Student: The target is leucine-rich repeat-containing protein 51: MNKQDYMNTWVQEPPLDYSFRSIHIIQDLVNEEPRTGLRTLKRSKSGKSLTQSLWLNNNVLNDLRDLNQVASKLLEHPENLAWIDLSFNDLTSIDPVLTTFFNLSILYLHGNSIQHLGEVNKLAILPRLRSLTLHGNPMEEEKGYRVPGSVETPHRPP

The starting minibinder is: SEEEHEAKVIYLQDLVGIAVKLFEKSKKTGIYKDAYLKIMEGTLKLLEEYIEKIKKEGKPEYGFFLLHAENYYVLVDKLIKEFKKNQ

Folding the sequences together gives this model.
């Protein structure tokens, strides 16, 4: 088996990785260097990342104000952002700023403090969203909660 | 399946979180226990095993899970090396 062919098949743009940084304020991302993994992060001529994946998990974020503006400073093609990991933060609600990422396919929100199942309705306009994690939030105890981990679009009526 | 890989990556995320907390506790107290190191090294081994497994599958649709596991590996490996320097 040709290992080079497998590695070439797996060569995707690595995530813009700000995970596990104790970040409290979204705006601080512009002054933070992302973690370098095993693969080089490609950047445009302007210095912005070409990735479609933004990792913000395992920080102390409680406010996503201006996430779209910050993403535009970090990503060459913020319109192509397909995966946002916001798991294990201190979020209490689902911010509608997330709907500005129209091509979002995967959104991790597990392990936050999101209080009400109705917050999920805010994501209903996202046409590409196919994976949404919500376990480990207080809303889990509400009547009508579905077990996360299945592919589902949030705009589908119950 | 994608669901199986998603569940595995989330499980590994929990283990990475424990490794980070043990390292931060050790840094704060100045006490670097062997038991903590063993837990962190166990996490690194599980990450390595998962990376090998998903590379062997070779399915391009799982590429982001591979990249995420590789980034977790780099993080934990760095913590272990720093932990050992302070023992």
């Amino acid at each position: 088996m040709n290992k080079q062919d497998y590695m070439n098949t797996w060569v995707q743009e690595p995530p813009l990785d700000y995970s596990f940084r104790s970040i409290h304020i979204i705006q601080d991302l512009v002054n933070e260097e992302p973690r370098t993994g095993l693969r080089t992060l490609k950047r445009s001529k302007s210095g912005k990342s070409l990735t479609q994946s933004l990792w913000l998990n395992n920080n102390v974020l409680n406010d996503l104000r201006d996430l779209n503006q910050v993403a535009s400073k970090l990503l060459e093609h913020p319109e192509n952002l397909a995966w946002i990991d916001l798991s294990f933060n201190d979020l209490t609600s689902i911010d509608p700023v997330l709907t500005t990422f129209f091509n979002l396919s995967i959104l991790y929100l597990h392990g936050n403090s999101i209080q009400h199942l109705g917050e999920v309705n805010k994501l209903a306009i996202l046409p590409r969203l196919r994976s949404l994690t919500l376990h480990g939030n207080p809303m889990e105890e509400e009547k009508g909660y579905r077990v996360p981990g299945s592919v589902e679009t949030p705009h589908r009526p119950p | 399946s994608e669901e199986e890989h998603e569940a595995k990556v989330i499980y590994l995320q929990d283990l990475v979180g424990i490794a980070v907390k043990l390292f931060e506790k050790s840094k704060k107290t100045g006490i670097y226990k062997d038991a903590y190191l063993k837990i962190m090294e166990g996490t690194l081994k599980l990450l390595e095993e998962y990376i090998e497994k998903i590379k062997k599958e070779g399915k391009p649709e799982y590429g982001f899970f591979l990249l995420h596991a590789e980034n977790y590996y780099v993080l934990v490996d760095k913590l272990i090396k720093e932990f050992k320097k302070n023992q």

Tutor: Every structure and binding outcome here comes from computational prediction, not from experiment.

Student: Glycine in place of the binder's Glu2: keep or toss?

Tutor: Toss; predicted binding worsens. Glu2, in the first helix, forms a salt bridge with the target's Arg130. Glycine has no side chain to offer, and the binder's Ile10 also loses contact with the target's His135. The charge pair probably helps secure this end of the helix.

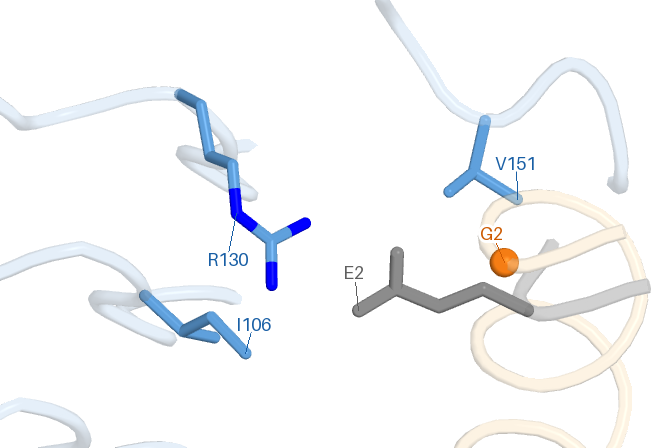
Glycine in place of Glu2 near target Arg130, with old side chains gray, new ones orange and target residues blue. Only one of the repeated predictions is pictured each time, with dashes for its possible hydrogen bonds; a bond that most other predictions lack is treated as absent in the text.

Student: Can a variant with tyrosine in place of Leu67 and phenylalanine in place of Tyr73 out-bind the starting design?

Tutor: Yes, it is predicted to, and it becomes the baseline. Both positions are in the third helix. Leu67 rests against the target's Gln12, Pro14 and Arg39. Tyrosine keeps those partners, adds Glu13 and Pro15, and hydrogen-bonds to the backbone of Gln12, though the binder's His68 loses its hydrogen bonds to the target. Neither residue at 73 makes lasting contact. A broad ring against a proline-rich loop is a plausible explanation, but the changes arrive together, so neither can take the credit.

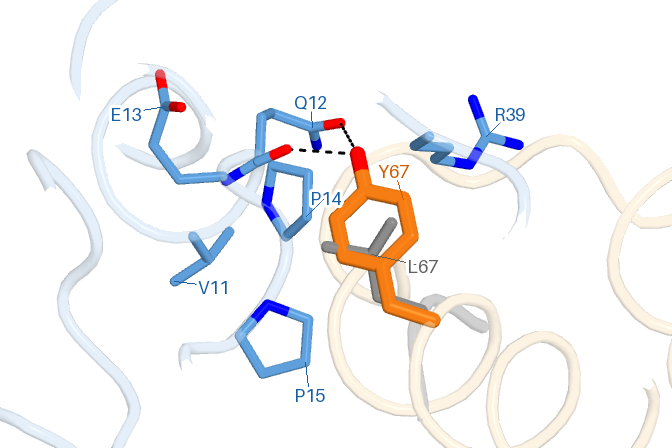
Tyrosine in place of Leu67, beside target Gln12, Glu13, Pro14, Pro15 and Arg39.

Student: What happens to binding with valine in place of Leu75?

Tutor: It likely drops sharply. Leu75, further along the third helix, lies against the target's Phe20 and Arg35. Valine is also hydrophobic, but it is shorter and reaches only Arg35, suggesting that length matters here.

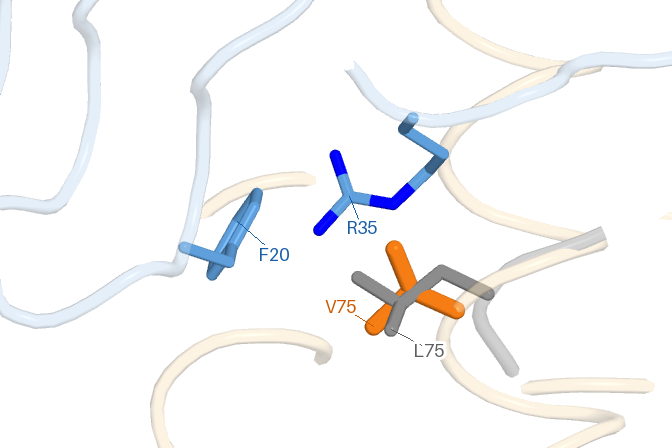
Valine in place of Leu75, with target Phe20 and Arg35.

Student: With glutamine in place of His68 and threonine in place of Leu75, how well does the binder bind?

Tutor: Probably far less well than the baseline. Glutamine still meets the target's Trp55 and Trp83, as histidine does, but threonine loses Phe20 and only grazes Arg35. The binder shifts, breaking its contacts from Glu2 to the target's Arg130 and from Glu6 to Tyr108. Shortening residue 75 may be enough to explain this, though glutamine's share is unknown.

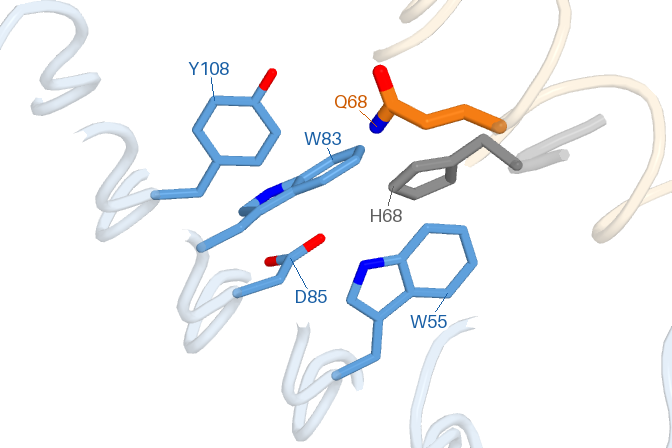
Glutamine in place of His68, near target Trp55 and Trp83.

Student: Glutamate in place of Leu75: keep or toss?

Tutor: Toss; computed binding is much worse. Glutamate reaches both Phe20 and Arg35 on the target and even forms a salt bridge with the arginine. However, it puts a charge beside an aromatic ring, and the binder's Lys78 now sits near the similarly charged Arg35. Taken with valine and threonine, this suggests position 75 needs both reach and hydrophobicity.

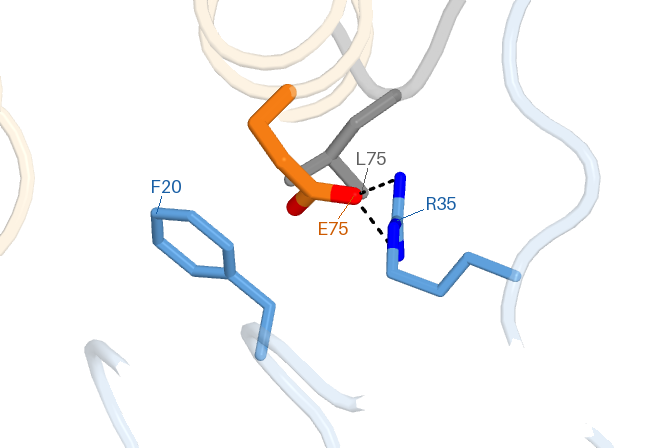
Glutamate in place of Leu75, with target Phe20 and Arg35.

Student: Can the variant with phenylalanine in place of Tyr72 out-bind the baseline?

Tutor: No, it is predicted to fall far short. Tyr72, in the third helix, only brushes the target's Phe20 and Asn57. Without the hydroxyl, the ring settles against Trp55 and the binder changes position. Those contacts do not explain so large a loss.

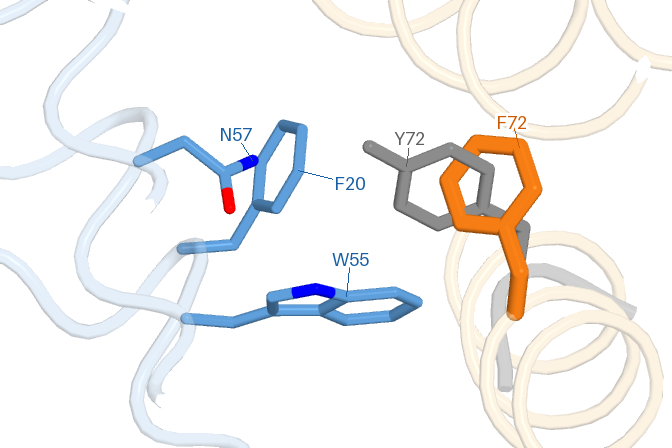
Phenylalanine in place of Tyr72, among target Phe20, Trp55 and Asn57.

Student: What happens to binding with lysine in place of Glu61?

Tutor: It likely stays put, so the baseline stands. Glu61, in the loop before the third helix, skims the target's Val11 and Gln12, while lysine skims just Gln12. With so little side-chain contact, the sign of the charge seems unimportant.

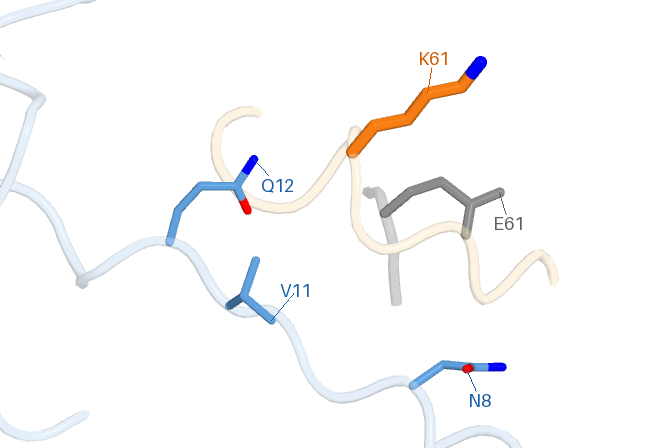
Lysine in place of Glu61, near target Val11 and Gln12.

Student: With phenylalanine in place of Gln13 and serine in place of Asn71, how well does it bind?

Tutor: Probably much less well. Gln13, in the first helix, hydrogen-bonds to the target's Asn58, Ser87 and His110 and touches Phe88. Phenylalanine cannot make those bonds and lies against Trp83 and Tyr108 as the binder shifts. In the third helix, Asn71 hydrogen-bonds to the target's Asp17 and touches Trp55; serine loses that bond and contacts Pro15 and Trp55. Either loss could contribute.

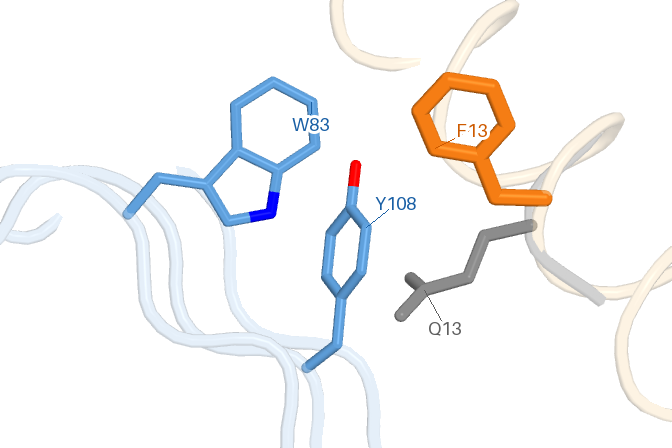
Phenylalanine in place of Gln13, near target Trp83 and Tyr108, with the old binder laid onto the new pose.

Student: Serine in place of Asn71, on its own: keep or toss?

Tutor: Toss; predicted binding worsens. This time serine keeps the hydrogen bond to the target's Asp17 but loses Trp55. Asparagine appears to be the right size to serve both. The drop is smaller than in the paired variant, implying that replacing Gln13 adds damage there.

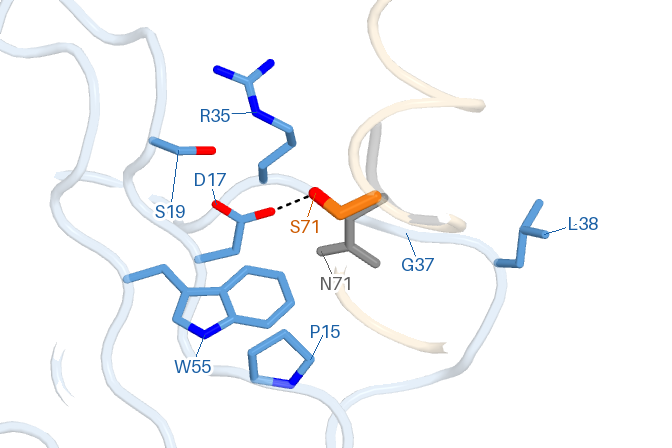
Serine in place of Asn71, near target Asp17 and Trp55.

Student: Can glycine in place of Glu61, with phenylalanine in place of His68, out-bind the baseline?

Tutor: No, it is expected to fall short. Glycine makes only glancing contact, now with the target's Met7 and Asn8. Phenylalanine keeps Trp55 but loses Trp83, both of which histidine touches. That lost contact could be responsible, as could a more flexible loop; this variant cannot separate them.

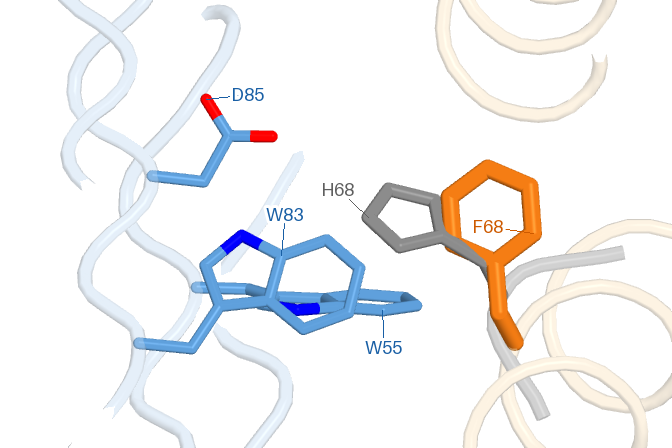
Phenylalanine in place of His68, beside target Trp55 and Trp83.

Student: What happens to binding with tyrosine in place of Glu70?

Tutor: It likely falls steeply. Glu70, in the third helix, leans on the target's Leu38 and forms a salt bridge with Arg39. Tyrosine removes the charge and adds bulk, either of which might hurt. The complex cannot be placed reliably, so the new contacts are unknown.

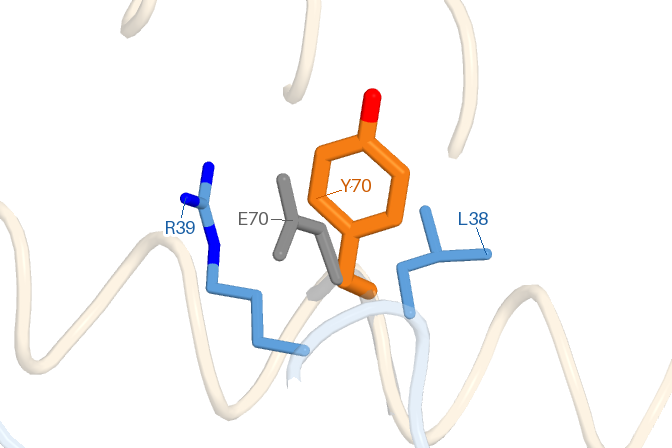
Tyrosine in place of Glu70, near target Leu38 and Arg39, with the variant laid onto the earlier design's pose.

Student: With histidine in place of Glu6, how well does it bind?

Tutor: Probably better than before, and this becomes the baseline. Glu6, in the first helix, hydrogen-bonds to the target's Tyr108 and Ser131 and rests against Tyr108. Histidine preserves all that while also nestling against Ile106, Ser131 and Val151. Its polar ring seems to suit a patch that mixes hydroxyl groups with hydrophobic side chains.

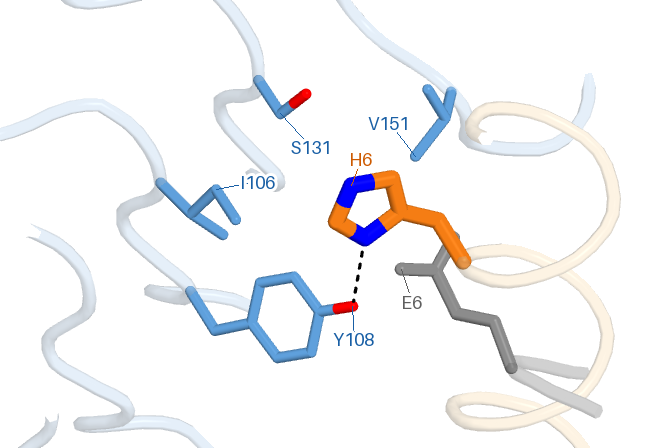
Histidine in place of Glu6, among target Ile106, Tyr108, Ser131 and Val151.

Student: Alanine in place of Glu70: keep or toss?

Tutor: Toss; modelled binding worsens. Alanine still touches the target's Leu38 but gives up the salt bridge to Arg39, which now hydrogen-bonds to the binder's Tyr67. Since a small and a large neutral residue both lose ground, the negative charge probably matters.

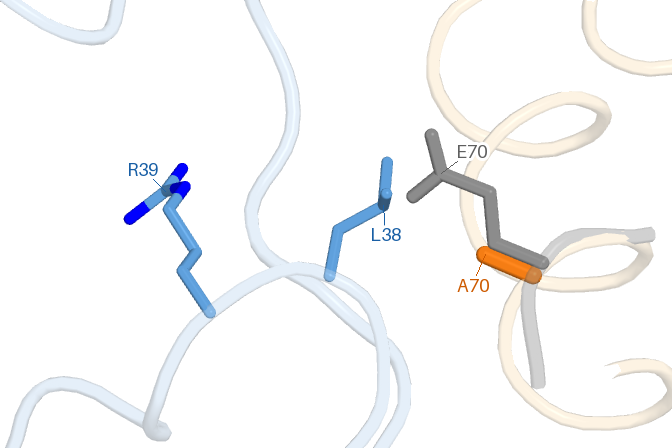
Alanine in place of Glu70, with target Leu38 and Arg39.

Student: Can the variant with lysine in place of Ile51 out-bind the baseline?

Tutor: No, it is a predicted tie, and Ile51 stays. This second-helix residue has no lasting contact with the target, and lysine merely brushes the target's Leu38, apparently too little to matter.

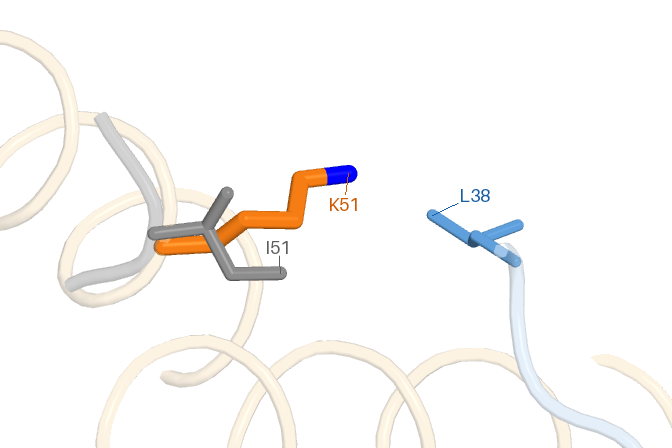
Lysine in place of Ile51, near target Leu38.

Student: What happens to binding with alanine in place of Pro60 and isoleucine in place of Leu66?

Tutor: It likely stays about level, so neither is adopted. Pro60, in the loop, shares a backbone hydrogen bond with the target's Val11, and Leu66, in the third helix, lies against Trp10. Their replacements only graze the target's Asn8 and Arg39, respectively, and nearby backbone bonds to Gln12 disappear. These contacts may contribute little, though the tie is not obvious from them.

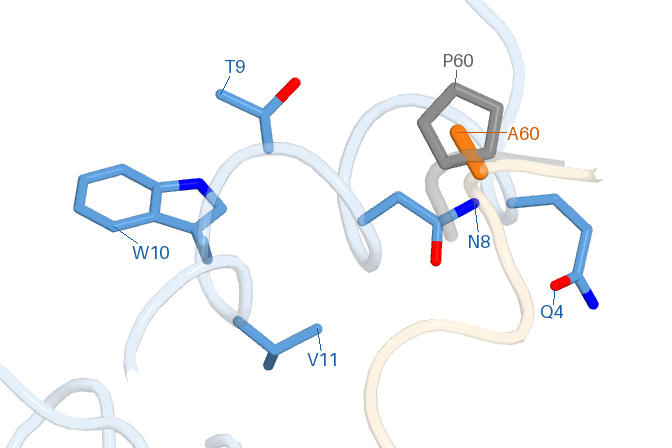
Alanine in place of Pro60, near target Asn8, Trp10 and Val11.

Student: With isoleucine in place of Lys55, how well does it bind?

Tutor: Probably about as well as before, so Lys55 stays. From the second helix, it forms a salt bridge with the target's Asp5 but also sits near the positive Arg39. Isoleucine gives up both and lightly touches Trp10. The lost attraction and relieved repulsion may cancel.

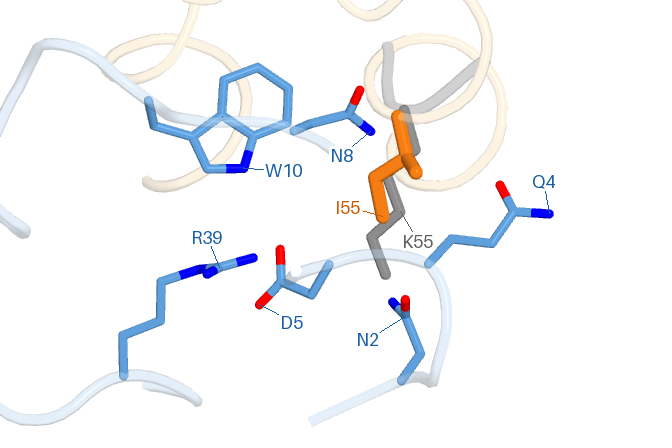
Isoleucine in place of Lys55, near target Asp5, Trp10 and Arg39.

Student: Glutamate in place of His6 and leucine in place of Tyr67: keep or toss?

Tutor: Toss; predicted binding is far worse. Glutamate retains the hydrogen bonds to the target's Tyr108 and Ser131 but loses Ile106 and Val151. Leucine holds only Pro14 and Arg39, losing Glu13, Pro15 and the hydrogen bond to Gln12. The binder keeps Phe73, which evidently cannot compensate. This fits a role for Tyr67, although only His6 has shown a benefit on its own.

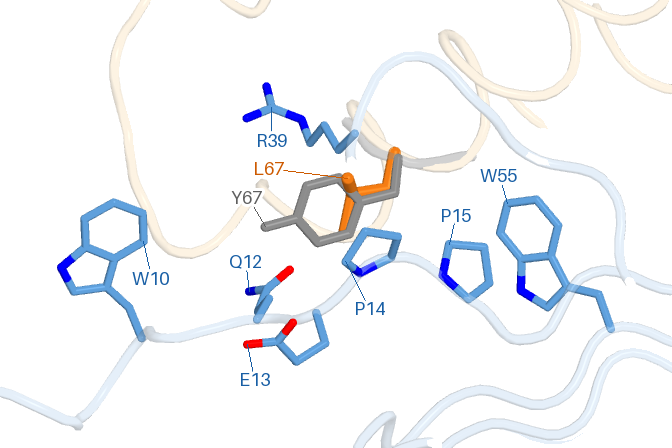
Leucine in place of Tyr67, beside target Gln12, Glu13, Pro14, Pro15 and Arg39.

Student: Which design is best overall?

Tutor: The one carrying His6, Tyr67 and Phe73. It has a confidently modelled interface and is predicted to bind far better than the starting design: SEEEHHAKVIYLQDLVGIAVKLFEKSKKTGIYKDAYLKIMEGTLKLLEEYIEKIKKEGKPEYGFFLYHAENYFVLVDKLIKEFKKNQ

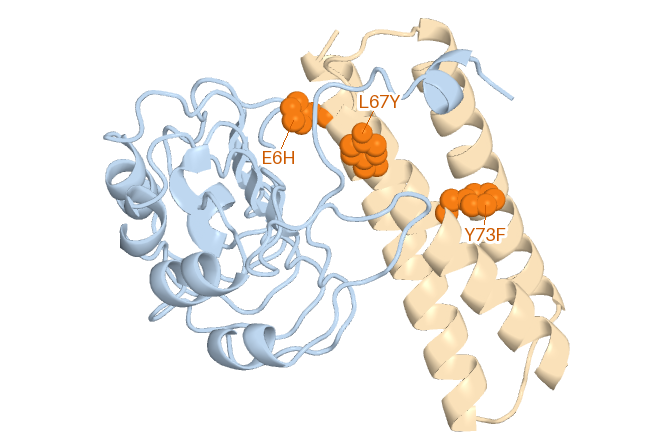
The final complex, with the target pale blue, the binder pale orange and side chains that differ from the start as orange spheres.

Student: What does this target want from a binder?

Tutor: The predictions favor an interface carried by the first and third helices. On the first, they favor an acid at 2 for the target's Arg130, histidine at 6 to combine hydrogen bonding with hydrophobic contact, and probably glutamine at 13 for the polar patch around the target's Ser87 and His110.

On the third, they favor glutamate at 70 for the target's Arg39, asparagine at 71 spanning Asp17 and Trp55, tyrosine at 72, and a long hydrophobic residue such as leucine at 75 against Phe20. Tyrosine at 67 along the target's proline-rich loop and histidine at 68 against its tryptophans also look useful, though neither is isolated by a variant.

Binder positions 51, 55 and 61 appear tolerant, and 60 and 66 accept changes together. The predictions argue against shortening or charging residue 75, removing the acids at 2 and 70, shrinking Asn71, or stripping the hydroxyl from Tyr72.